This is a study of a minibinder, a small protein of 94 residues, set against an N-acetyltransferase domain-containing protein from bacteria. Enzymes of this family move an acetyl group from acetyl-CoA onto another molecule. Structures and outcomes here are all computed; no experiment has yet put any of them to the test.

Target sequence: MEIKVIIQPDRKITQSVLYFQSRFMDWTNEDMKDQDDRYGSLPLAYVIAYEGKEIVGVINLLKRKINFKNKTIWLGGIGGVCTHADWRRQGIASKLLEKGLAELKQQGCYIALLCTDIKKLSQLYGPVGFVPLGRDYRATGLSGKIYLDSGGMIAPVNSPEIFRQVLDDKEILDIQGQDW

Starting binder sequence: MKRLVMKFPDGTKKRDLTLEEIASTLAWQFKQLGLPFTFEEVLEALKKIDAGAKEVVLEKDGEKVTFKYIDGKINAIINDDEDDFSFWVTVEEA

The predicted pose of the binder on its target:
Amino acid sequence: MEIKVIIQPDRKITQSVLYFQSRFMDWTNEDMKDQDDRYGSLPLAYVIAYEGKEIVGVINLLKRKINFKNKTIWLGGIGGVCTHADWRRQGIASKLLEKGLAELKQQGCYIALLCTDIKKLSQLYGPVGFVPLGRDYRATGLSGKIYLDSGGMIAPVNSPEIFRQVLDDKEILDIQGQDW
Amino acid sequence: MKRLVMKFPDGTKKRDLTLEEIASTLAWQFKQLGLPFTFEEVLEALKKIDAGAKEVVLEKDGEKVTFKYIDGKINAIINDDEDDFSFWVTVEEA
Repeated sequence: MEIKVIIQPDRKITQSVLYFQSRFMDWTNEDMKDQDDRYGSLPLAYVIAYEGKEIVGVINLLKRKINFKNKTIWLGGIGGVCTHADWRRQGIASKLLEKGLAELKQQGCYIALLCTDIKKLSQLYGPVGFVPLGRDYRATGLSGKIYLDSGGMIAPVNSPEIFRQVLDDKEILDIQGQDW
Repeated sequence: MKRLVMKFPDGTKKRDLTLEEIASTLAWQFKQLGLPFTFEEVLEALKKIDAGAKEVVLEKDGEKVTFKYIDGKINAIINDDEDDFSFWVTVEEA
């Protein structure tokens, strides 16, 4: 198994990743209805696990400039976390996340955010440094529709100080754009 | 009664998909691929296919997507490249 970080992926790689994610991600009908409006953030990179020529795991990496408490910060994103059904429980997602956080650090991100079912999946994300946000975050769709979600988890990347300030804050975290 | 059903190659599937759900997901994928086709344009193309059109072509900014049936499945073919797209939407008897 080989893990590659693909920055600014070309159309062919993107198509292969989208095909893989459509097969192995568990989208609800509601998620699909909101896909374009809510989840249209473009990844800057993929982290891809290969077994030979076959994709067996992927994560999306994102980067966004936002305002937090009158400061401009770089928010890293992780989304599209997906492992081939036959390769699960072999630590692939954990290895992808470690590589992903290292890349977000090189990209200058202060902290990283993801959304998940915390009750089911916090054991995957906790060991790599993610903790529950402890409150809703807010995304804005293309239409202007507001999406609130309690499944936010954050990790320190380049700024343990911003990480702590975000955790200590009591206001909804606005990610100032679409979700991932 | 016929229904639109999305199938995945591993045998999993989602049933009773609406044209809006399919169009939203396709427009999202097109955006990731750098294609200029909007949710509204994709939805309108799918409505024509659902109404019985054999083929619908979207063309904008030097990019082309053809929607058509191949082996009972609606396919989106990008710039006449007949490689599989990310989803297969099939029609099943209810």

How does the starting design sit on the target? Its first helix does most of the work, lying against target helix residues that run from R11 to R23 and from N29 to D37. On that helix, the binder's W28 touches the target's L18, W27, Q35 and D36 and hydrogen-bonds to the backbone of Y39. L33 rests on R11, T14, Q15 and L18, while K31 forms a salt bridge with D36. Away from the helix, the binder's F8 covers the target's S22 and R23, and E63 pairs with R11. Each variant below changes the current lead, which at first is this starting design, and replaces it only if it is predicted to do better.

Would E to A at position 21, K to R at position 31 (both in helix 1) and D to N at position 84 (in a loop) tighten or loosen the grip on the target?

Result: Neither, likely; the variant is predicted to bind about as well as the starting design, which stays the current lead. E21 touches the target's N29 and K33, and A21 still reaches both, plus M32. R31 keeps the salt bridge to D36. At position 84 a backbone hydrogen bond to the target's Q15 gives way to simple contact with it. The steadiness probably reflects the positive charge kept at position 31, opposite an acidic partner.

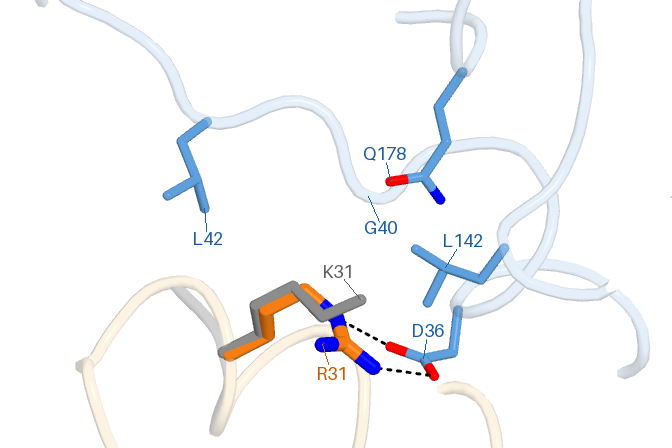
K to R at position 31, with the target's D36, G40, L42, L142 and Q178; the old side chain is gray, the new one orange and the target's residues blue. Throughout, dashed lines are the polar contacts of just the one model drawn; the text counts only contacts that most of the models share.

Do D to E at position 16 (strand 2), T to D at position 25 and Q to E at position 32 (both in helix 1) reduce the binder's affinity for the target?

Result: Yes, they are predicted to reduce it, so the starting design remains the current lead. The contacts alone look fair. E16 makes a backbone hydrogen bond to the target's N29, which D16 only grazes; D25 still touches M32, as T25 does; and E32 keeps L18 while adding P43 and a hydrogen bond to Y46. However, the binder's W28 loses the target's W27. One possible reason is charge: two of the swaps add a negative charge to a helix that faces the target's acidic D34, D36 and D37.

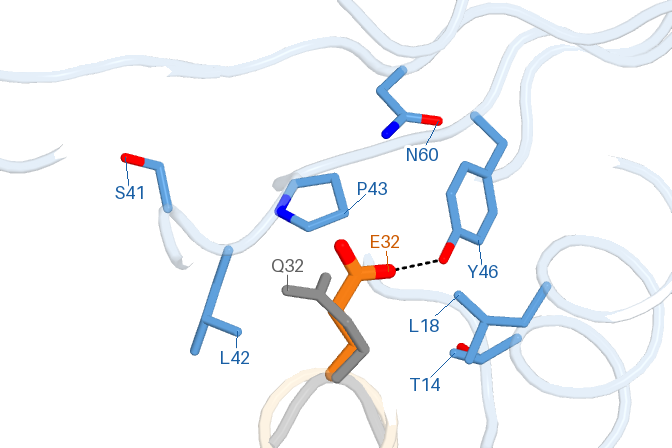
Q to E at position 32, with the target's T14, L18, S41, L42, P43, Y46 and N60.

Do E to Y at position 21 and K to Y at position 31, both in helix 1, confer improved recognition of the target?

Result: No, recognition is predicted to worsen, and the current lead is unchanged. Y21 touches N29 and K33 just as E21 does. Y31 behaves differently: it gives up the salt bridge to the target's D36 and lies against G40, L42 and L142. Nearby, the binder's S24 trades its bond to the backbone of K33 for one to D36. Losing a positive charge beside D36 is the likelier cost, though the two swaps are not tested apart.

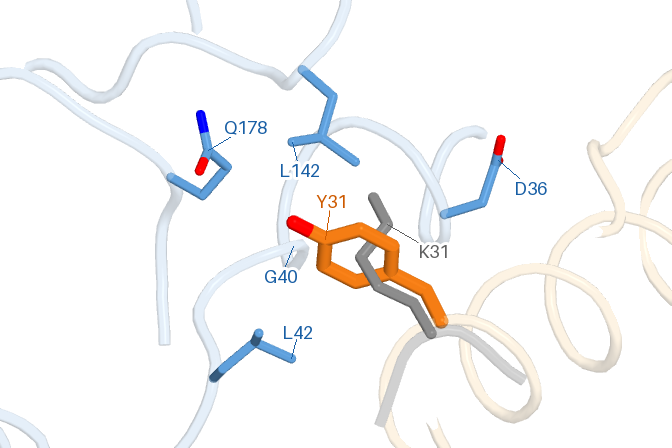
K to Y at position 31, with the target's D36, G40, L42, L142 and Q178.

If F to R at position 8 (strand 1), E to I at position 20 and Q to L at position 32 (both in helix 1) were made, would binding to the target suffer?

Result: Yes, binding is predicted to suffer, and the starting design is kept. F8 covers the target's S22 and R23, whereas R8 leaves both and only brushes D26. I20 gains a contact with K33, and L32 holds L18 and adds L42. Elsewhere, the binder's E21 loses N29 and W28 loses L18. A plausible reason is that arginine puts a positive charge near the target's own R23, where an aromatic ring had been, but the three swaps cannot be separated.

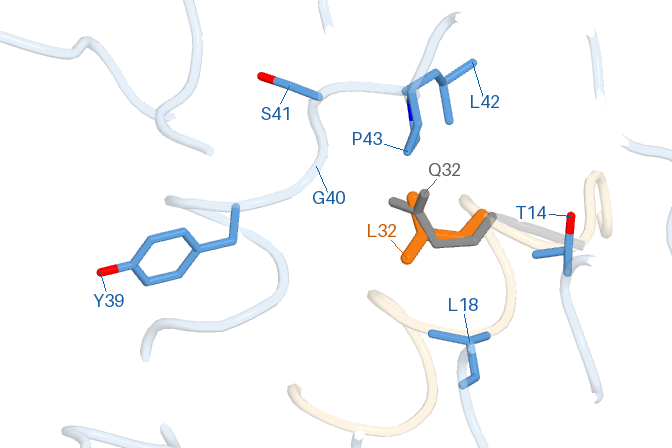
Q to L at position 32, with the target's T14, L18, Y39, G40, S41, L42 and P43.

Do K to R at position 31 (helix 1) and W to F at position 88 (a loop) leave the binding affinity of the binder intact?

Result: Yes, affinity is predicted to stay about the same, and the starting design is still the current lead. R31 keeps the salt bridge to the target's D36 and also touches G40. Neither W88 nor F88 makes a steady contact with the target. The binder's W28 gains a backbone hydrogen bond to D36, while Q29 loses L18. Lysine and arginine carry the same charge, which probably explains why they look interchangeable here.

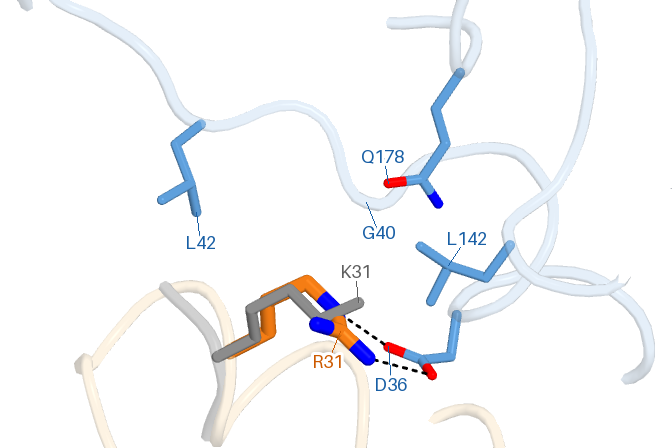
K to R at position 31, with the target's D36, G40, L42, L142 and Q178.

Describe how the variant with I to M at position 49 (helix 2) and V to I at position 91 (strand 6) binds the target compared with the current lead.

Result: It is predicted to bind far more tightly, and it becomes the new current lead. Neither position touches the target before or after the swap. What changes lies elsewhere: the binder's K13 now hydrogen-bonds to the backbone of the target's S22 and R23 and rests on R23, while E21 loses N29 and Q29 loses L18. The effect must be indirect, perhaps through the binder's own packing, but the contacts don't show how, or which swap matters.

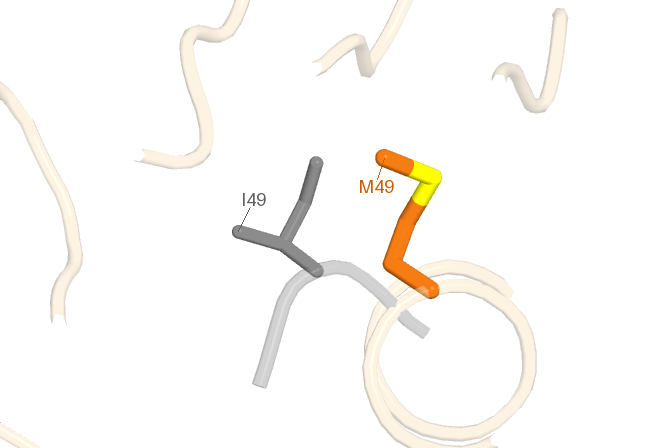
I to M at position 49, with no target residue close enough to be drawn.

Would K to W at position 13 (strand 2), N to Q at position 79 and W to D at position 88 (both in loops) tighten or loosen the grip on the target?

Result: Loosen it, by prediction, so the lead carrying M49 and I91 stands. In that lead, K13 hydrogen-bonds to the backbone of S22, R23 and M25 and forms a salt bridge with the target's D26. W13 loses all of this and touches M32 instead. W88 now lies on Y19 and S22, and D88 keeps only Y19; position 79 loses a faint touch on R11. Tryptophan has no charge to offer D26, a likely part of the loss, though three swaps share it.

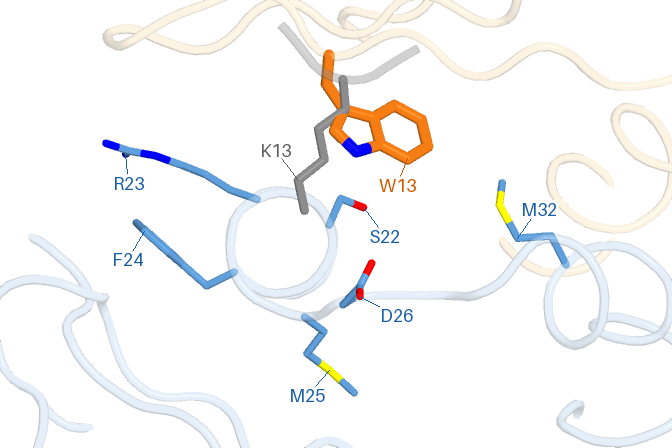
K to W at position 13, with the target's S22, R23, F24, M25, D26 and M32.

Do A to V at position 27, Q to N at position 32 (both in helix 1) and D to T at position 84 (a loop) reduce the binder's affinity for the target?

Result: Yes, they are predicted to reduce it greatly, and the current lead is unchanged. The direct contacts shift little: V27 still touches the target's D36, N32 still touches L18, and T84 only skims Q15, which D84 touches more firmly. Further off, the binder's K13 loses its contact with R23 and its salt bridge to D26, and K31 loses its packing against D36. Valine's extra bulk at 27 may be unwelcome, but the contacts do not account for so large a drop.

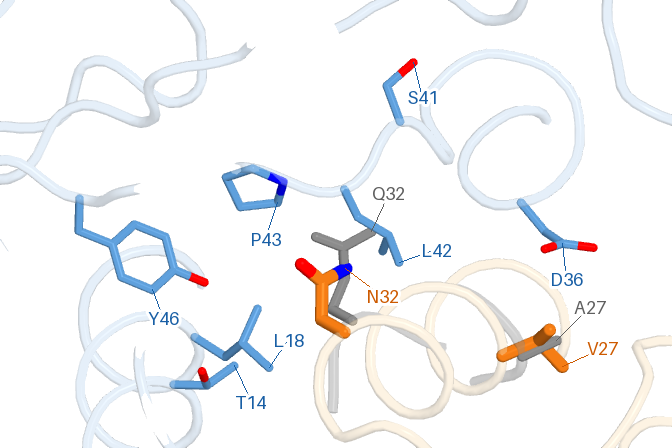
Q to N at position 32 and A to V at position 27, with the target's T14, L18, D36, S41, L42, P43 and Y46.

Do F to H at position 8 (strand 1) and L to I at position 33 (helix 1) confer improved recognition of the target?

Result: No, recognition is predicted to worsen, and the current lead holds. F8 touches the target's Y19, S22 and R23; H8 keeps Y19 and R23 but loses S22. I33 retains the backbone hydrogen bond to R11 and its contacts with R11, T14 and Q15, but not L18. The binder's K13 also loses D26, and W28 loses its packing on Y39. Histidine is smaller and more polar than phenylalanine, which may suit this patch less well, though the pair is not separated here.

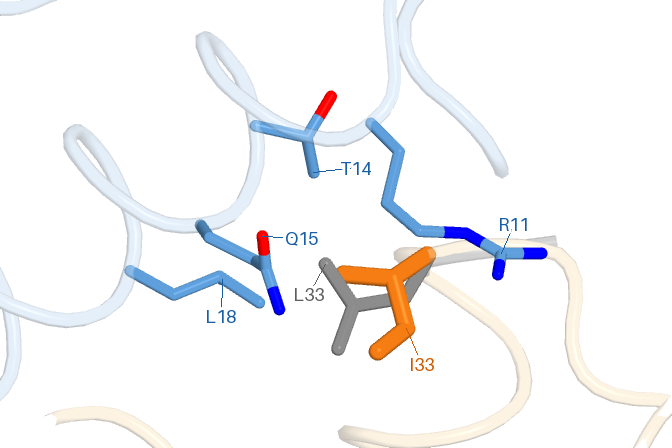
L to I at position 33, with the target's R11, T14, Q15 and L18.

If A to K at position 27 (helix 1) and D to N at position 84 (a loop) were made, would binding to the target suffer?

Result: Yes, binding is predicted to suffer badly, and the variant is not carried forward. K27 does gain a salt bridge to the target's D36, which A27 merely touches. Yet the binder's K31 gives up its own salt bridge to D36 and turns to G40, L42 and Q178, and K13 loses D26. N84 still touches Q15. The new lysine seems to take over a charge partner already in use, so little is gained to offset the disturbance.

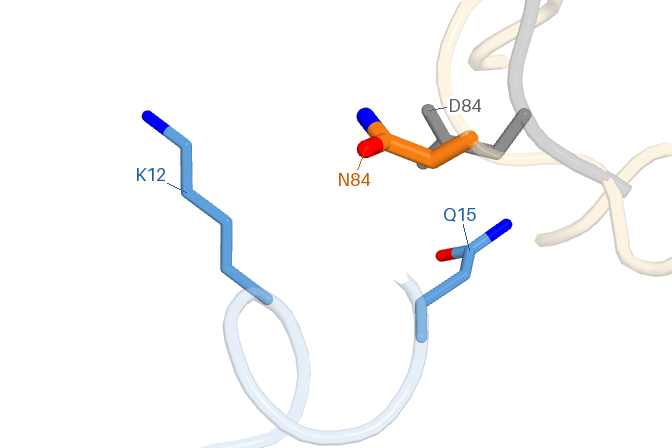
D to N at position 84, with the target's K12 and Q15.

Do K to Y at position 7 (strand 1), D to Y at position 16 (strand 2) and W to T at position 28 (helix 1) leave the binding affinity of the binder intact?

Result: No, affinity is predicted to drop sharply, and the current lead remains. W28 spans the target's L18, Q35, D36 and Y39; T28 touches only Q35, with hydrogen bonds to the backbone of Q35 and D36. Y16 gains a backbone hydrogen bond to N29, and Y7 loses a faint touch on Y19. The binder's K13 also loses R23 and D26. A small threonine cannot cover what a tryptophan covers, which is probably a large part of the fall, though the swaps come together.

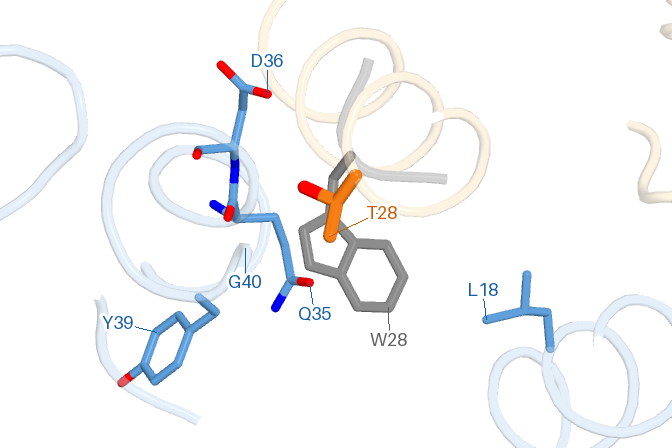
W to T at position 28, with the target's L18, Q35, D36, Y39 and G40.

Describe how the variant with L to H at position 33 (helix 1) and E to S at position 63 (strand 4) binds the target compared with the current lead.

Result: It is predicted to bind far more weakly, so the current lead stays. L33 sits on the target's R11, T14, Q15 and L18, and E63 forms a salt bridge with R11. For the variant, the model cannot settle on a reliable placement, so there are no new contacts to compare. The likely reason is that histidine is more polar than leucine and serine has no charge to pair with R11; which matters more is unknown.

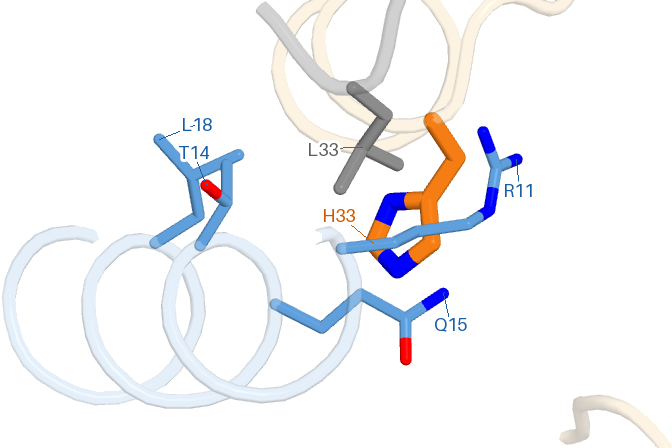
L to H at position 33, with the target's R11, T14, Q15 and L18.

Would D to N at position 10 (a loop) and K to M at position 13 (strand 2) tighten or loosen the grip on the target?

Result: Loosen it, according to the prediction, and the current lead is kept. D10 forms a salt bridge with the target's R23, which N10 replaces with a hydrogen bond. M13 just grazes S22, losing K13's bonds to the backbone of S22, R23 and M25 and its salt bridge to D26. The binder's R15 picks up D26 instead. Both swaps remove a charge that has an opposite partner, a probable cause of the loss.

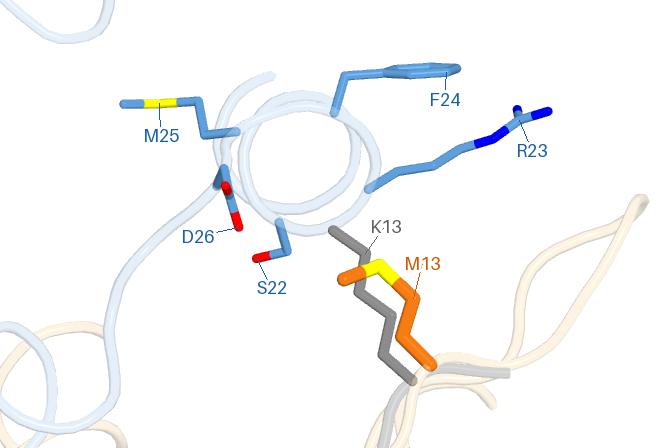
K to M at position 13, with the target's S22, R23, F24, M25 and D26.

Do R to F at position 15 (strand 2), Q to F at position 29 and K to R at position 31 (both in helix 1) reduce the binder's affinity for the target?

Result: No, they are predicted to raise it, and this variant becomes the current lead. F15 keeps R15's contact with the target's M32 but loses the bond to the backbone of W27. Q29 barely meets L18, while F29 lies on both L18 and W27. R31 holds D36 and adds G40. The binder's M6 also reaches W27, although K13 loses D26 and S24 loses its bonds to the backbone of M32 and K33. The larger, aromatic F29 probably helps by covering more nonpolar surface, but no variant isolates it.

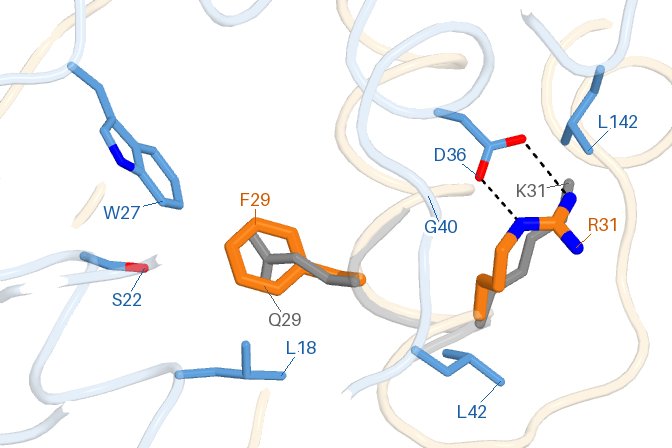
K to R at position 31 and Q to F at position 29, with the target's L18, S22, W27, D36, G40, L42 and L142.

Do E to D at position 21 (helix 1) and E to D at position 63 (strand 4) confer improved recognition of the target?

Result: No; recognition is predicted to be about the same, and the current lead is unchanged. D21 still touches the target's K33, though it sits near the like-charged D34, and D63 keeps the salt bridge to R11. The binder's L4 gains M32, while T25 loses its bond to the backbone of M32. Both swaps keep the negative charge, which probably explains the small effect.

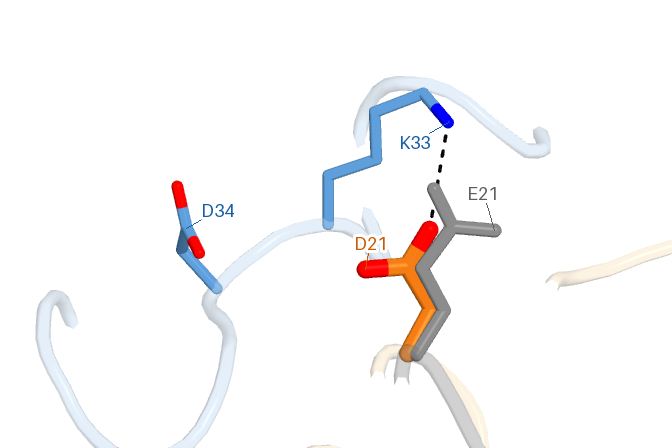
E to D at position 21, with the target's K33 and D34.

If F to Y at position 15 (strand 2), E to D at position 21 and L to I at position 33 (both in helix 1) were made, would binding to the target suffer?

Result: No, it is predicted to hold steady, so the current lead is not replaced. Y15 keeps the target's M32 and adds W27 and T28. D21 stays on K33, again near D34. I33 loses L18 but keeps R11, T14 and Q15. The binder's M6 loses W27, and T25 exchanges its contacts with M32 for a hydrogen bond to Q35. Each swap preserves the general character of its side chain, which is likely why little changes.

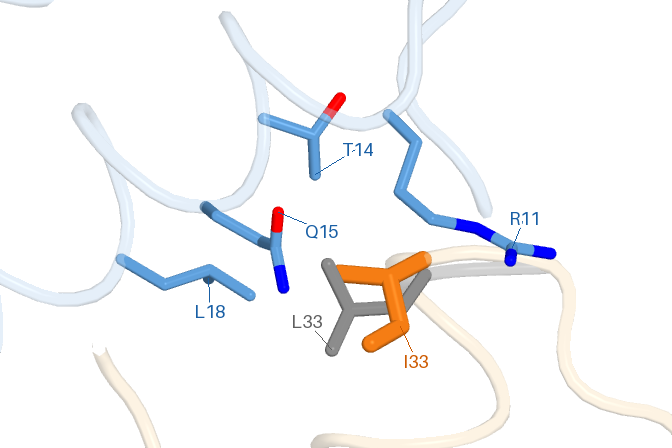
L to I at position 33, with the target's R11, T14, Q15 and L18.

Which design finishes as the overall best? It is the one carrying M49, I91, F15, F29 and R31, and it is predicted to bind far better than the starting design.

Final binder sequence: MKRLVMKFPDGTKKFDLTLEEIASTLAWFFRQLGLPFTFEEVLEALKKMDAGAKEVVLEKDGEKVTFKYIDGKINAIINDDEDDFSFWVTIEEA

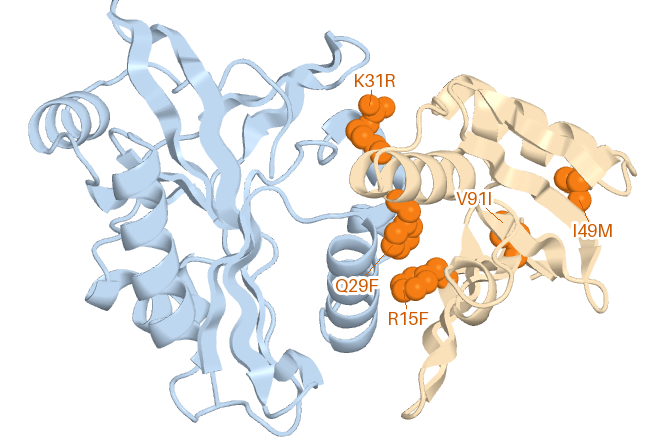
The whole final complex, with the target pale blue, the binder pale orange and the side chains that differ from the start shown as orange spheres.

What does this target want from a binder? The predictions favor a first helix with a broad aromatic at position 28, over the target's L18, Q35, D36 and Y39, and a nonpolar leucine or isoleucine at 33, over R11, T14 and Q15. Position 31 should be positive, facing D36: lysine and arginine both serve, while tyrosine appears in a weaker variant. Position 27 seems best left as alanine, since valine and lysine both appear in much weaker variants. Glutamine looks like the safest choice at 32, where glutamate, leucine and asparagine all came with losses, though always in company.

On the strands, the predictions favor phenylalanine at 8, near Y19, S22 and R23; lysine at 13, bonding to the backbone of S22, R23 and M25; and an acid at 63, either glutamate or aspartate, to pair with R11. Aromatics at 15 and 29 belong to the best design, though their separate shares are unknown. Position 21 is forgiving, as alanine and aspartate both pass. What to avoid is a positive charge at 8, beside R23, the loss of the charge at 13 or 31, and, more tentatively, extra acids facing D34, D36 and D37. Finally, positions 49 and 91 are a reminder that residues far from the interface can matter a great deal, even when the contacts do not say why.